The target was a bacterial colicin D immunity protein domain-containing protein.

Target sequence: MNLNEFKDCLAKIRENKENRAAQVQNFQNKIWNDEFDNMPENEKEILRTLAYDLDYYEPAQELRSEDPSYYGDERLVLEIEKVLSLL

Starting antibody Fv, with heavy chain (HC) and light chain (LC) each numbered sequentially: VH: QVQLQQSGAELVKPGASVKLSCKASGYDFTKSIIYWVKQRPGQGLEWIGEILPSEGITNFNEKFKSKATLTVDKSSSTAYMQLSSLTSEDSAVYYCTRMSNDDYWGQGTLVTVSA VL: DIQMTQSPASLSVSVGETVTITCRASENAGAFLAWYQQKQGKSPQLLVYAASNLADGVPSRFSGSGSGTQYSLKINSLQSEDFGSYYCQHTTGDTMTFGGGTKLEIK

Structure prediction before any mutation:
């Protein structure tokens, strides 16, 4: 995927609440499989940093109760916007 | 061109509240997070919190969670920060900023808390 | 929260010298490290984002480097307009942290 395709992927995660967890996992899989096309190393590192942080995304509030490191949809939206502001 | 215009200096008494404004122009206000930063005289920068205008989602430095309230008025493209229960420790310049790879900062608002 | 330890706290140097300012993170800061310059009486301005990307309009004598827990801002051939304060800044998750700052004074 090129940079614009990754930006579109992130925008869809922000906009579509229904399949958000599956879309997050799909994004992470693209990153872990090194599926970059003509991307500068700095932009790859931005996306990798986000992908690592998304391991803590858990939309189900009851599953977050014992560990404050996990986060829900509101913080996810902020994370996505912060990453998009750097790309 | 992007601009963040902040409200003028405030002189307030201990225990009072103050509401600072930050008017944005030159970009889509709803799409970018607005951050608030404190700087005491001769001191470094300290993050207060942030707000995403499209959804009103806020996030705070724990130190300021009971001190600061962040709101927006989307129709006027204006962000607000209210500081409550003011003490001399709240005397500082307060910045609003849109941090990105092309950042913009307001000019700062001086708040002076004096008995 | 990640802690950012910036050094030195102040530095007095001559025009034309090369300066390096460092920022040490208490844990991996990843790509989300920035450097800001603040001249006296002015708002901060971005120099470097994403550890090593130079912001538009910033002179090429500035450069950022580092990864993990160690980051540096380098100023080659210091100019008189470069004096002021410098801050590293990290954003992760739901937190933002500034380094303590470096005051750069012209000798």
């Amino acid at each position: 995927m090129n940079l614009n395709e990754f930006k579109d992927c992130l925008a869809k995660i922000r906009e579509n609440k229904e399949n958000r967890a599956a879309q997050v996992q799909n994004f992470q899989n693209k990153i872990w499989n090194d599926e970059f096309d003509n991307m500068p190393e700095n932009e790859k590192e931005i996306l990798r940093t986000l992908a690592y942080d998304l391991d803590y995304y858990e939309p189900a509030q009851e599953l977050r109760s014992e560990d404050p490191s996990y986060y829900g949809d509101e913080r996810l939206v902020l994370e996505i916007e912060k990453v998009l502001s750097l790309l | 061109q992007v601009q963040l215009q902040q409200s003028g200096a405030e002189l307030v008494k201990p225990g009072a509240s103050v509401k600072l404004s930050c008017k944005a122009s030159g970009y889509d206000f709803t799409k970018s997070i607005i951050y608030w930063v404190k700087q005491r005289p001769g001191q470094g920068l300290e993050w207060i919190g942030e707000i995403l205008p499209s959804e009103g989602i806020t996030n705070f430095n724990e130190k300021f969670k009971s001190k600061a309230t962040l709101t927006v008025d989307k129709s006027s493209s204006t962000a607000y920060m209210q500081l409550s229960s003011l003490t001399s420790e709240d005397s500082a310049v307060y910045y609003c900023t849109r941090m990105s790879n092309d950042d913009y900062w307001g000019q700062g608002t001086l708040v002076t808390v004096s008995a | 929260d990640i802690q950012m330890t910036q050094s030195p706290a102040s530095l007095s140097v001559s025009v034309g010298e090369t300066v390096t300012i460092t920022c040490r993170a208490s844990e991996n800061a990843g790509a989300f490290l920035a450097w800001y310059q603040q001249k006296q009486g002015k708002s901060p301005q971005l120099l470097v984002y994403a550890a090593s990307n130079l912001a538009d309009g910033v002179p090429s004598r500035f450069s950022g480097s580092g990864s993990g827990t160690q980051y540096s801002l380098k100023i080659n051939s210091l100019q008189s307009e470069d004096f002021g304060s410098y801050y590293c800044q990290h954003t992760t998750g739901d937190t933002m942290t500034f380094g303590g700052g470096t005051k750069l004074e012209i000798k």

All structures and effects on binding were computed rather than measured.

The first variant, LC A31P+T91N+D94E, was predicted to reduce binding sharply. In the starting design, LC A31 lay against target E45 and I46 and made a backbone hydrogen bond to T49. LC T91 grazed target K82, and LC D94 formed a salt bridge with target R75. The variant could not be placed reliably on the target, and no single mutation could be blamed.

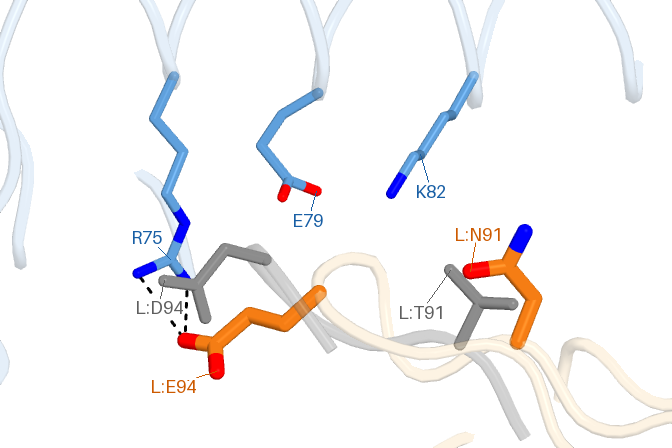
LC D94E and T91N near target R75, E79 and K82, with old side chains gray, new ones orange and target residues blue. Throughout, dashed lines are the polar contacts of just the one model drawn; the text counts only contacts that most of the models share.

The predicted effect of HC I57P was much weaker binding. In CDR-H2, the isoleucine had covered target E74, V77 and L78. Proline lost V77, and the salt bridge from LC D94 to target R75 also disappeared. Its compact ring probably had too little reach and may have constrained the loop.

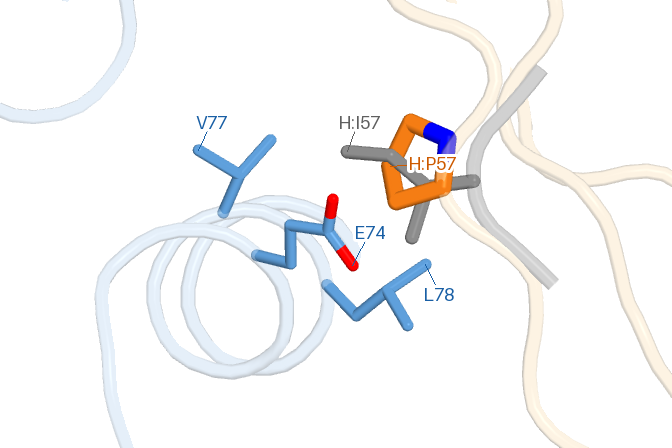
HC I57P beside target E74, V77 and L78.

When the binder was changed by HC Y35L+L52F+N101K, predicted binding was impaired. HC L35 lost the tyrosine's contact with target K82, although HC M99 moved against that lysine. HC F52 added target V77 to its contact with E81. HC K101 lost the backbone hydrogen bond to target S85, and HC S100 also left that serine. These losses apparently outweighed the gains.

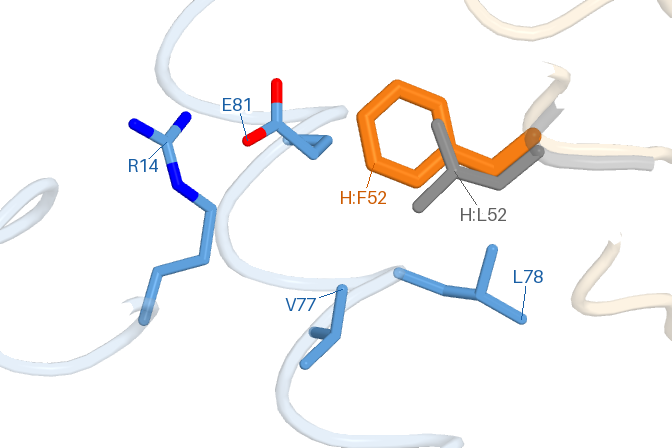
HC L52F with target R14, V77, L78 and E81.

In the LC F32N variant, the modelled interaction was greatly weakened, and no dependable pose emerged. This CDR-L1 phenylalanine had rested on target I46, T49, V83 and L86. A small polar amide was presumably a poor substitute for an aromatic ring on so hydrophobic a patch.

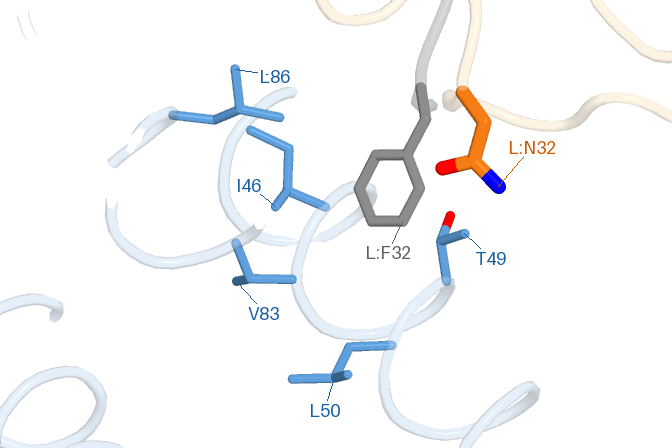
LC F32N, laid onto the earlier pose, with target I46, T49, L50, V83 and L86.

After HC N101K and LC G30H+T91N, the binder was expected to hold the target about as tightly as the working design, still the starting sequence. HC K101 kept the backbone bond to target S85 this time and traded L86 for L87. LC H30 hydrogen-bonded to target E45, and LC N91 to target K82. Further bonds formed to target N42 and E43, but HC Y35 left target K82 and LC A50 left target I46. The changes seemed to cancel, and none was retained.

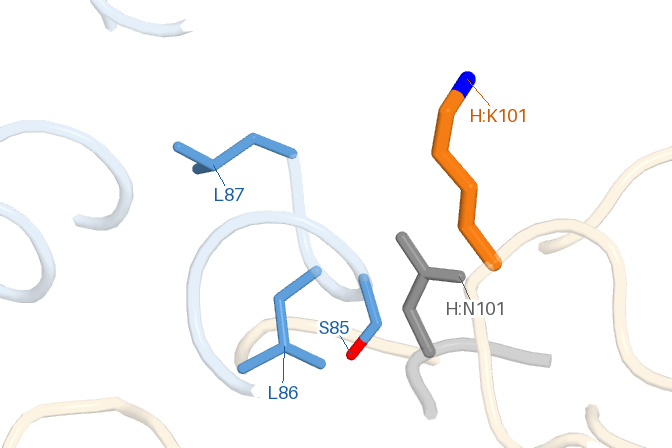
HC N101K beside target S85, L86 and L87.

Following HC I33L, the binder was predicted to bind far more weakly. The CDR-H1 isoleucine had touched target L78, E81 and K82, whereas leucine missed L78. LC T91 gained a hydrogen bond to target K82, but LC G93 lost its own, and HC N101 left target L86. Since the two side chains are isomers, shape probably mattered as much as hydrophobicity.

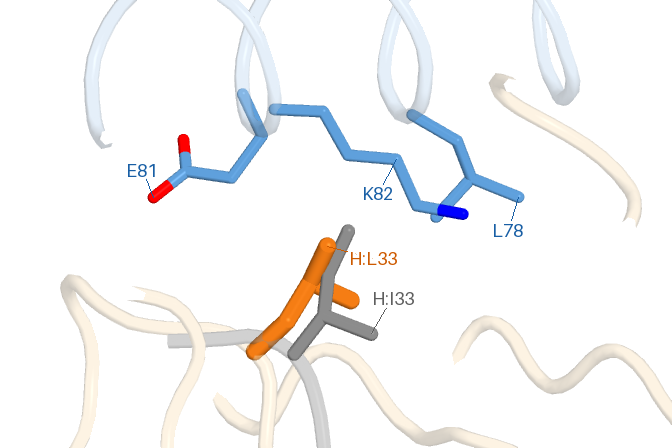
HC I33L against target L78, E81 and K82.

For LC A31Q+N53H+G93E, the prediction was a large reduction in binding, with no credible pose. LC A31 had sat close to target E45 and I46, LC N53 had hydrogen-bonded to target N42, and the LC G93 backbone had bonded to target E79 and K82. A new carboxylate near E79 may have been repelled, though its effect was not isolated.

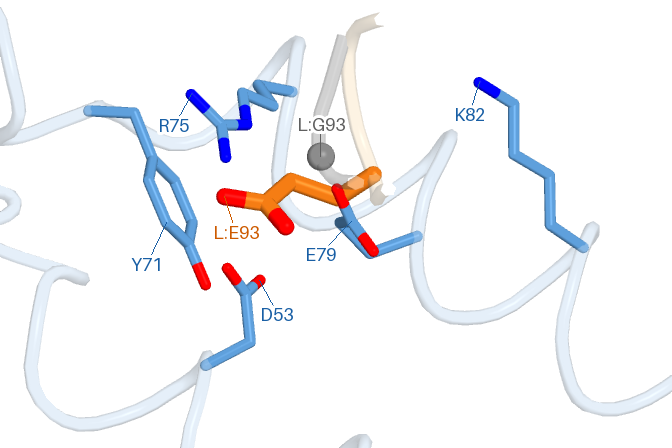
LC G93E, laid onto the earlier pose, with target D53, Y71, R75, E79 and K82.

The expected effect of HC I33T was a steep fall in binding, and the model found no convincing placement. Threonine kept isoleucine's β-branch but offered less hydrocarbon to target L78, E81 and K82. Together with the leucine result, this suggested that the site needed both the branching and the nonpolar bulk.

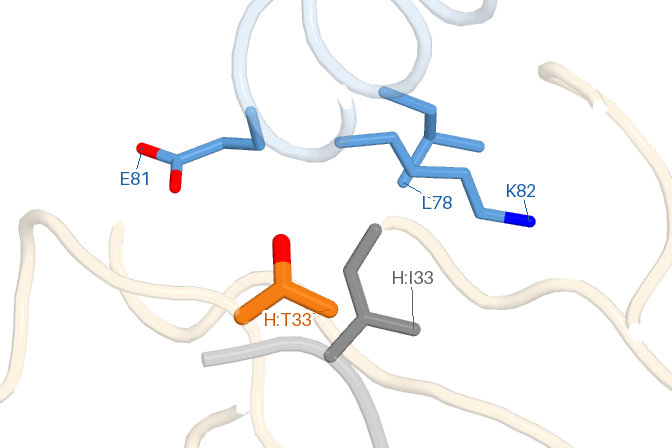
HC I33T near target L78, E81 and K82.

Changing the binder by HC E55M+I57V and LC G93D severely impaired predicted binding and left the pose uncertain. HC E55 had only brushed target V77, while valine shortened the side chain that had covered target E74, V77 and L78. LC G93D again introduced an acid near target E79, a plausible but unproven contributor.

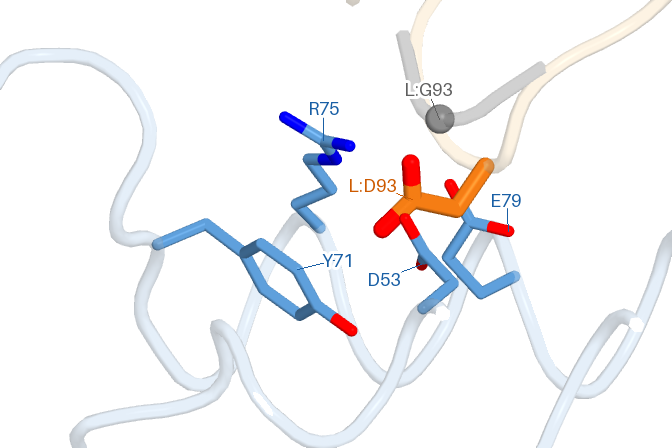
LC G93D, laid onto the earlier pose, with target D53, Y71, R75 and E79.

In the variant with HC G56D and LC A31F+T91N, the computed interaction was strengthened. HC position 56 made no lasting contact before or after, and LC F31 only skimmed target T49 and E79, giving up the alanine's contacts. LC N91 hydrogen-bonded to target K82 as LC G93 released it, and HC N59 reached target L78. The asparagine amide suited the lysine, but T91N had also appeared in variants that brought no gain, so credit remained with the combination. This became the working design.

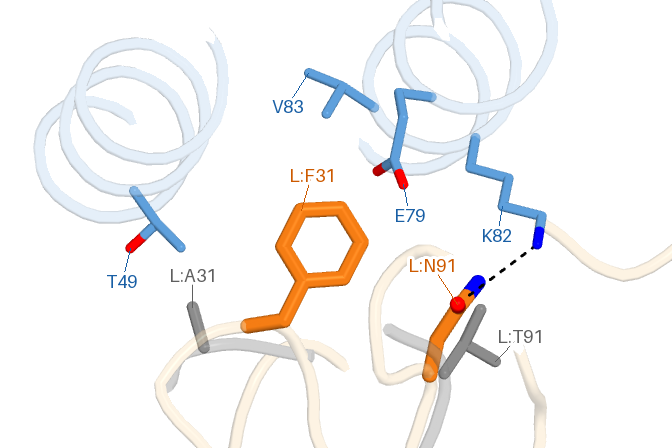
LC A31F and T91N with target T49, E79, K82 and V83, the old binder laid onto the new pose.

After LC T92F, the binder was predicted to grip the target more tightly than the working design. The CDR-L3 threonine had made no sustained contact, whereas phenylalanine reached target T49, L50, D53, E79 and V83. LC F31 settled against target N42 and I46, and LC G93 regained its bond to target K82, although a few contacts elsewhere lapsed. The ring probably helped by burying unused, partly hydrophobic surface. The mutation was carried forward.

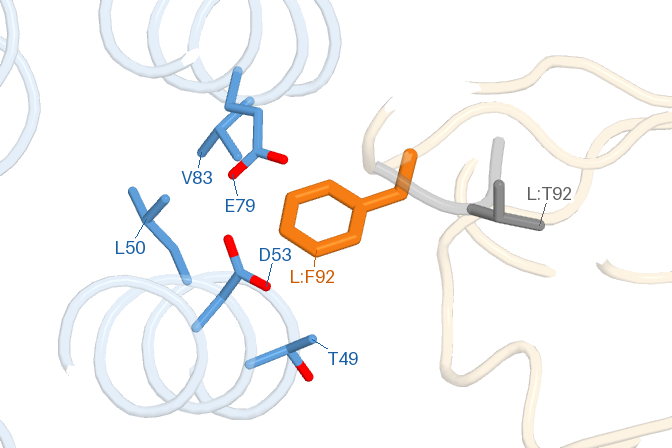
LC T92F with target T49, L50, D53, E79 and V83, the old binder laid onto the new pose.

Following LC D94E, modelled binding was about as strong as before. Glutamate still lay against target R75 but no longer formed the salt bridge, suggesting that this ion pair contributed little in this background. The working design kept aspartate.

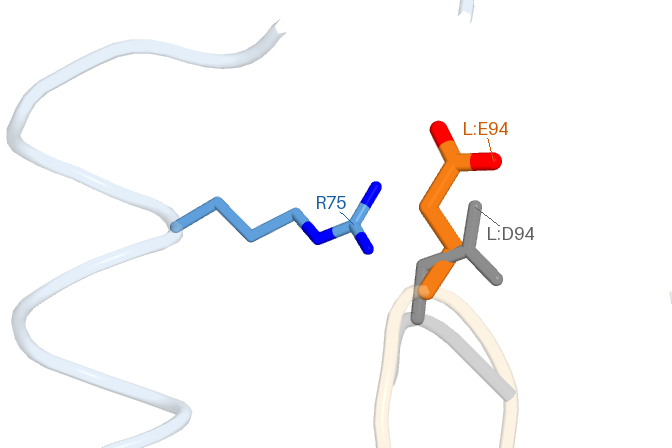
LC D94E beside target R75.

LC F31P was predicted to enhance binding. Phenylalanine had touched target N42, E45 and I46, while proline fitted against E45, I46 and T49. LC A50 gained a backbone hydrogen bond to target N42, though LC F92 lost target T49 and V83. The small, rigid ring may have seated CDR-L1 better on the helix, and it joined the working design. Proline had occupied this position in the poorly rated first variant too, so its value apparently depended on the accompanying residues.

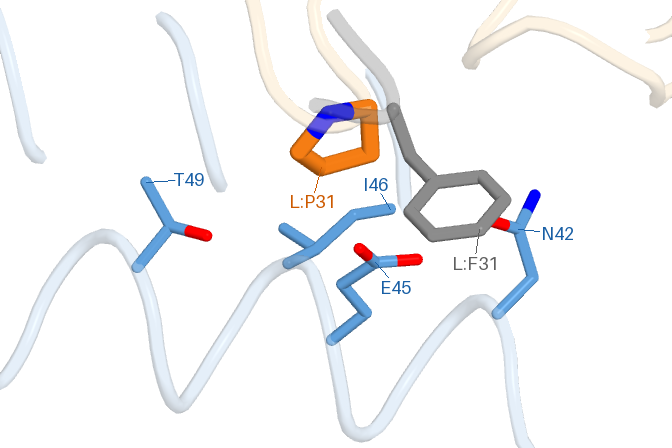
LC F31P against target N42, E45, I46 and T49.

The computed effect of HC E50G was a large loss of binding. Glycine removed the CDR-H2 salt bridge to target K82, and HC Y35 lost the same lysine. A new contact between HC N59 and target L78 did not compensate. Unlike R75, target K82 seemed to depend strongly on its charged partner.

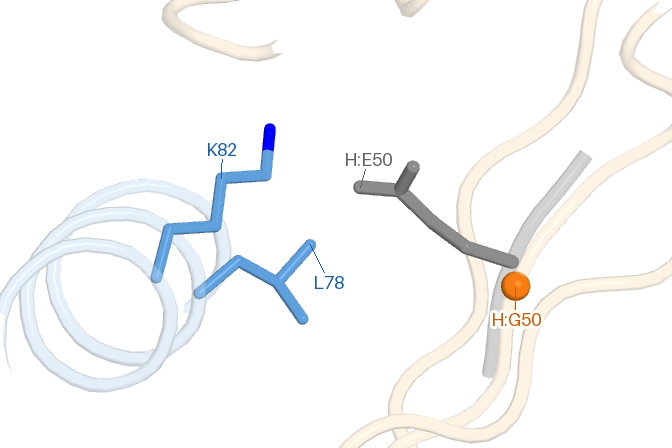
HC E50G near target L78 and K82.

With the binder changed by HC E55Y and LC P31K+N91Y, predicted binding was heavily impaired. HC Y55 reached target R14 and V77, and LC K31 gained a hydrogen bond to target N42 and a salt bridge to E45. However, LC Y91 gave up the hydrogen bond to target K82 and lay against L86. HC Y35 left target K82, HC S100 left target S85, and LC F92 traded target L50 for T49. New peripheral contacts apparently could not offset a disturbed center.

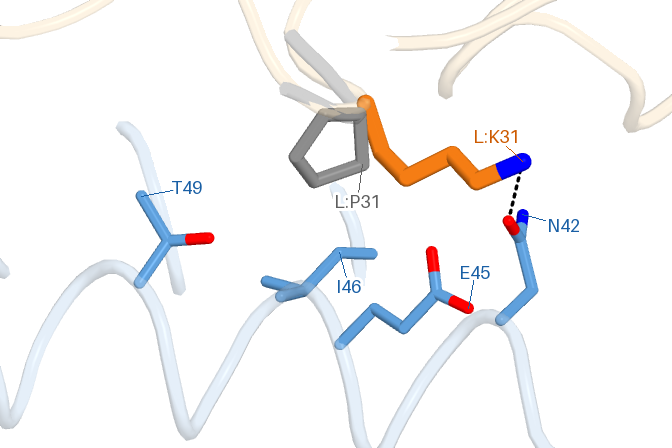
LC P31K with target N42, E45, I46 and T49.

The best design overall carried HC G56D and LC A31P+T91N+T92F relative to the start. It was predicted to bind far better, with a confidently modelled interface.

Final sequence: VH: QVQLQQSGAELVKPGASVKLSCKASGYDFTKSIIYWVKQRPGQGLEWIGEILPSEDITNFNEKFKSKATLTVDKSSSTAYMQLSSLTSEDSAVYYCTRMSNDDYWGQGTLVTVSA VL: DIQMTQSPASLSVSVGETVTITCRASENAGPFLAWYQQKQGKSPQLLVYAASNLADGVPSRFSGSGSGTQYSLKINSLQSEDFGSYYCQHNFGDTMTFGGGTKLEIK

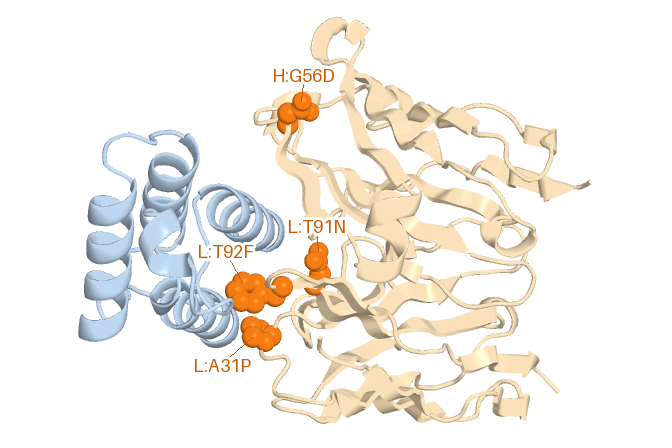
The final complex, with the target pale blue, the binder pale orange and side chains that differ from the start as orange spheres.

The predictions favored a binder that surrounded target K82, with a carboxylate at HC 50, tyrosine at HC 35, an amide at LC 91 and the backbone of LC G93. On one side, they favored isoleucines at HC 33 and 57 over target L78. On the other, they favored aromatic rings at LC 32, over target I46, V83 and L86, and at LC 92, against target L50. A compact proline at LC 31 suited target E45, I46 and T49 once the other retained mutations were present. Hydrogen bonds to target N42 and S85 lined the edges, and either acid served at LC 94.

The changes to avoid were a polar replacement for LC F32, reshaping HC I33, proline at HC 57 and removal of the HC E50 charge. Acids at LC 93 and tyrosine at LC 91 were also suspect, though tested only in combinations. The clearest predicted gains came from single mutations that filled unused surface or refined the fit while preserving the contacts around target K82.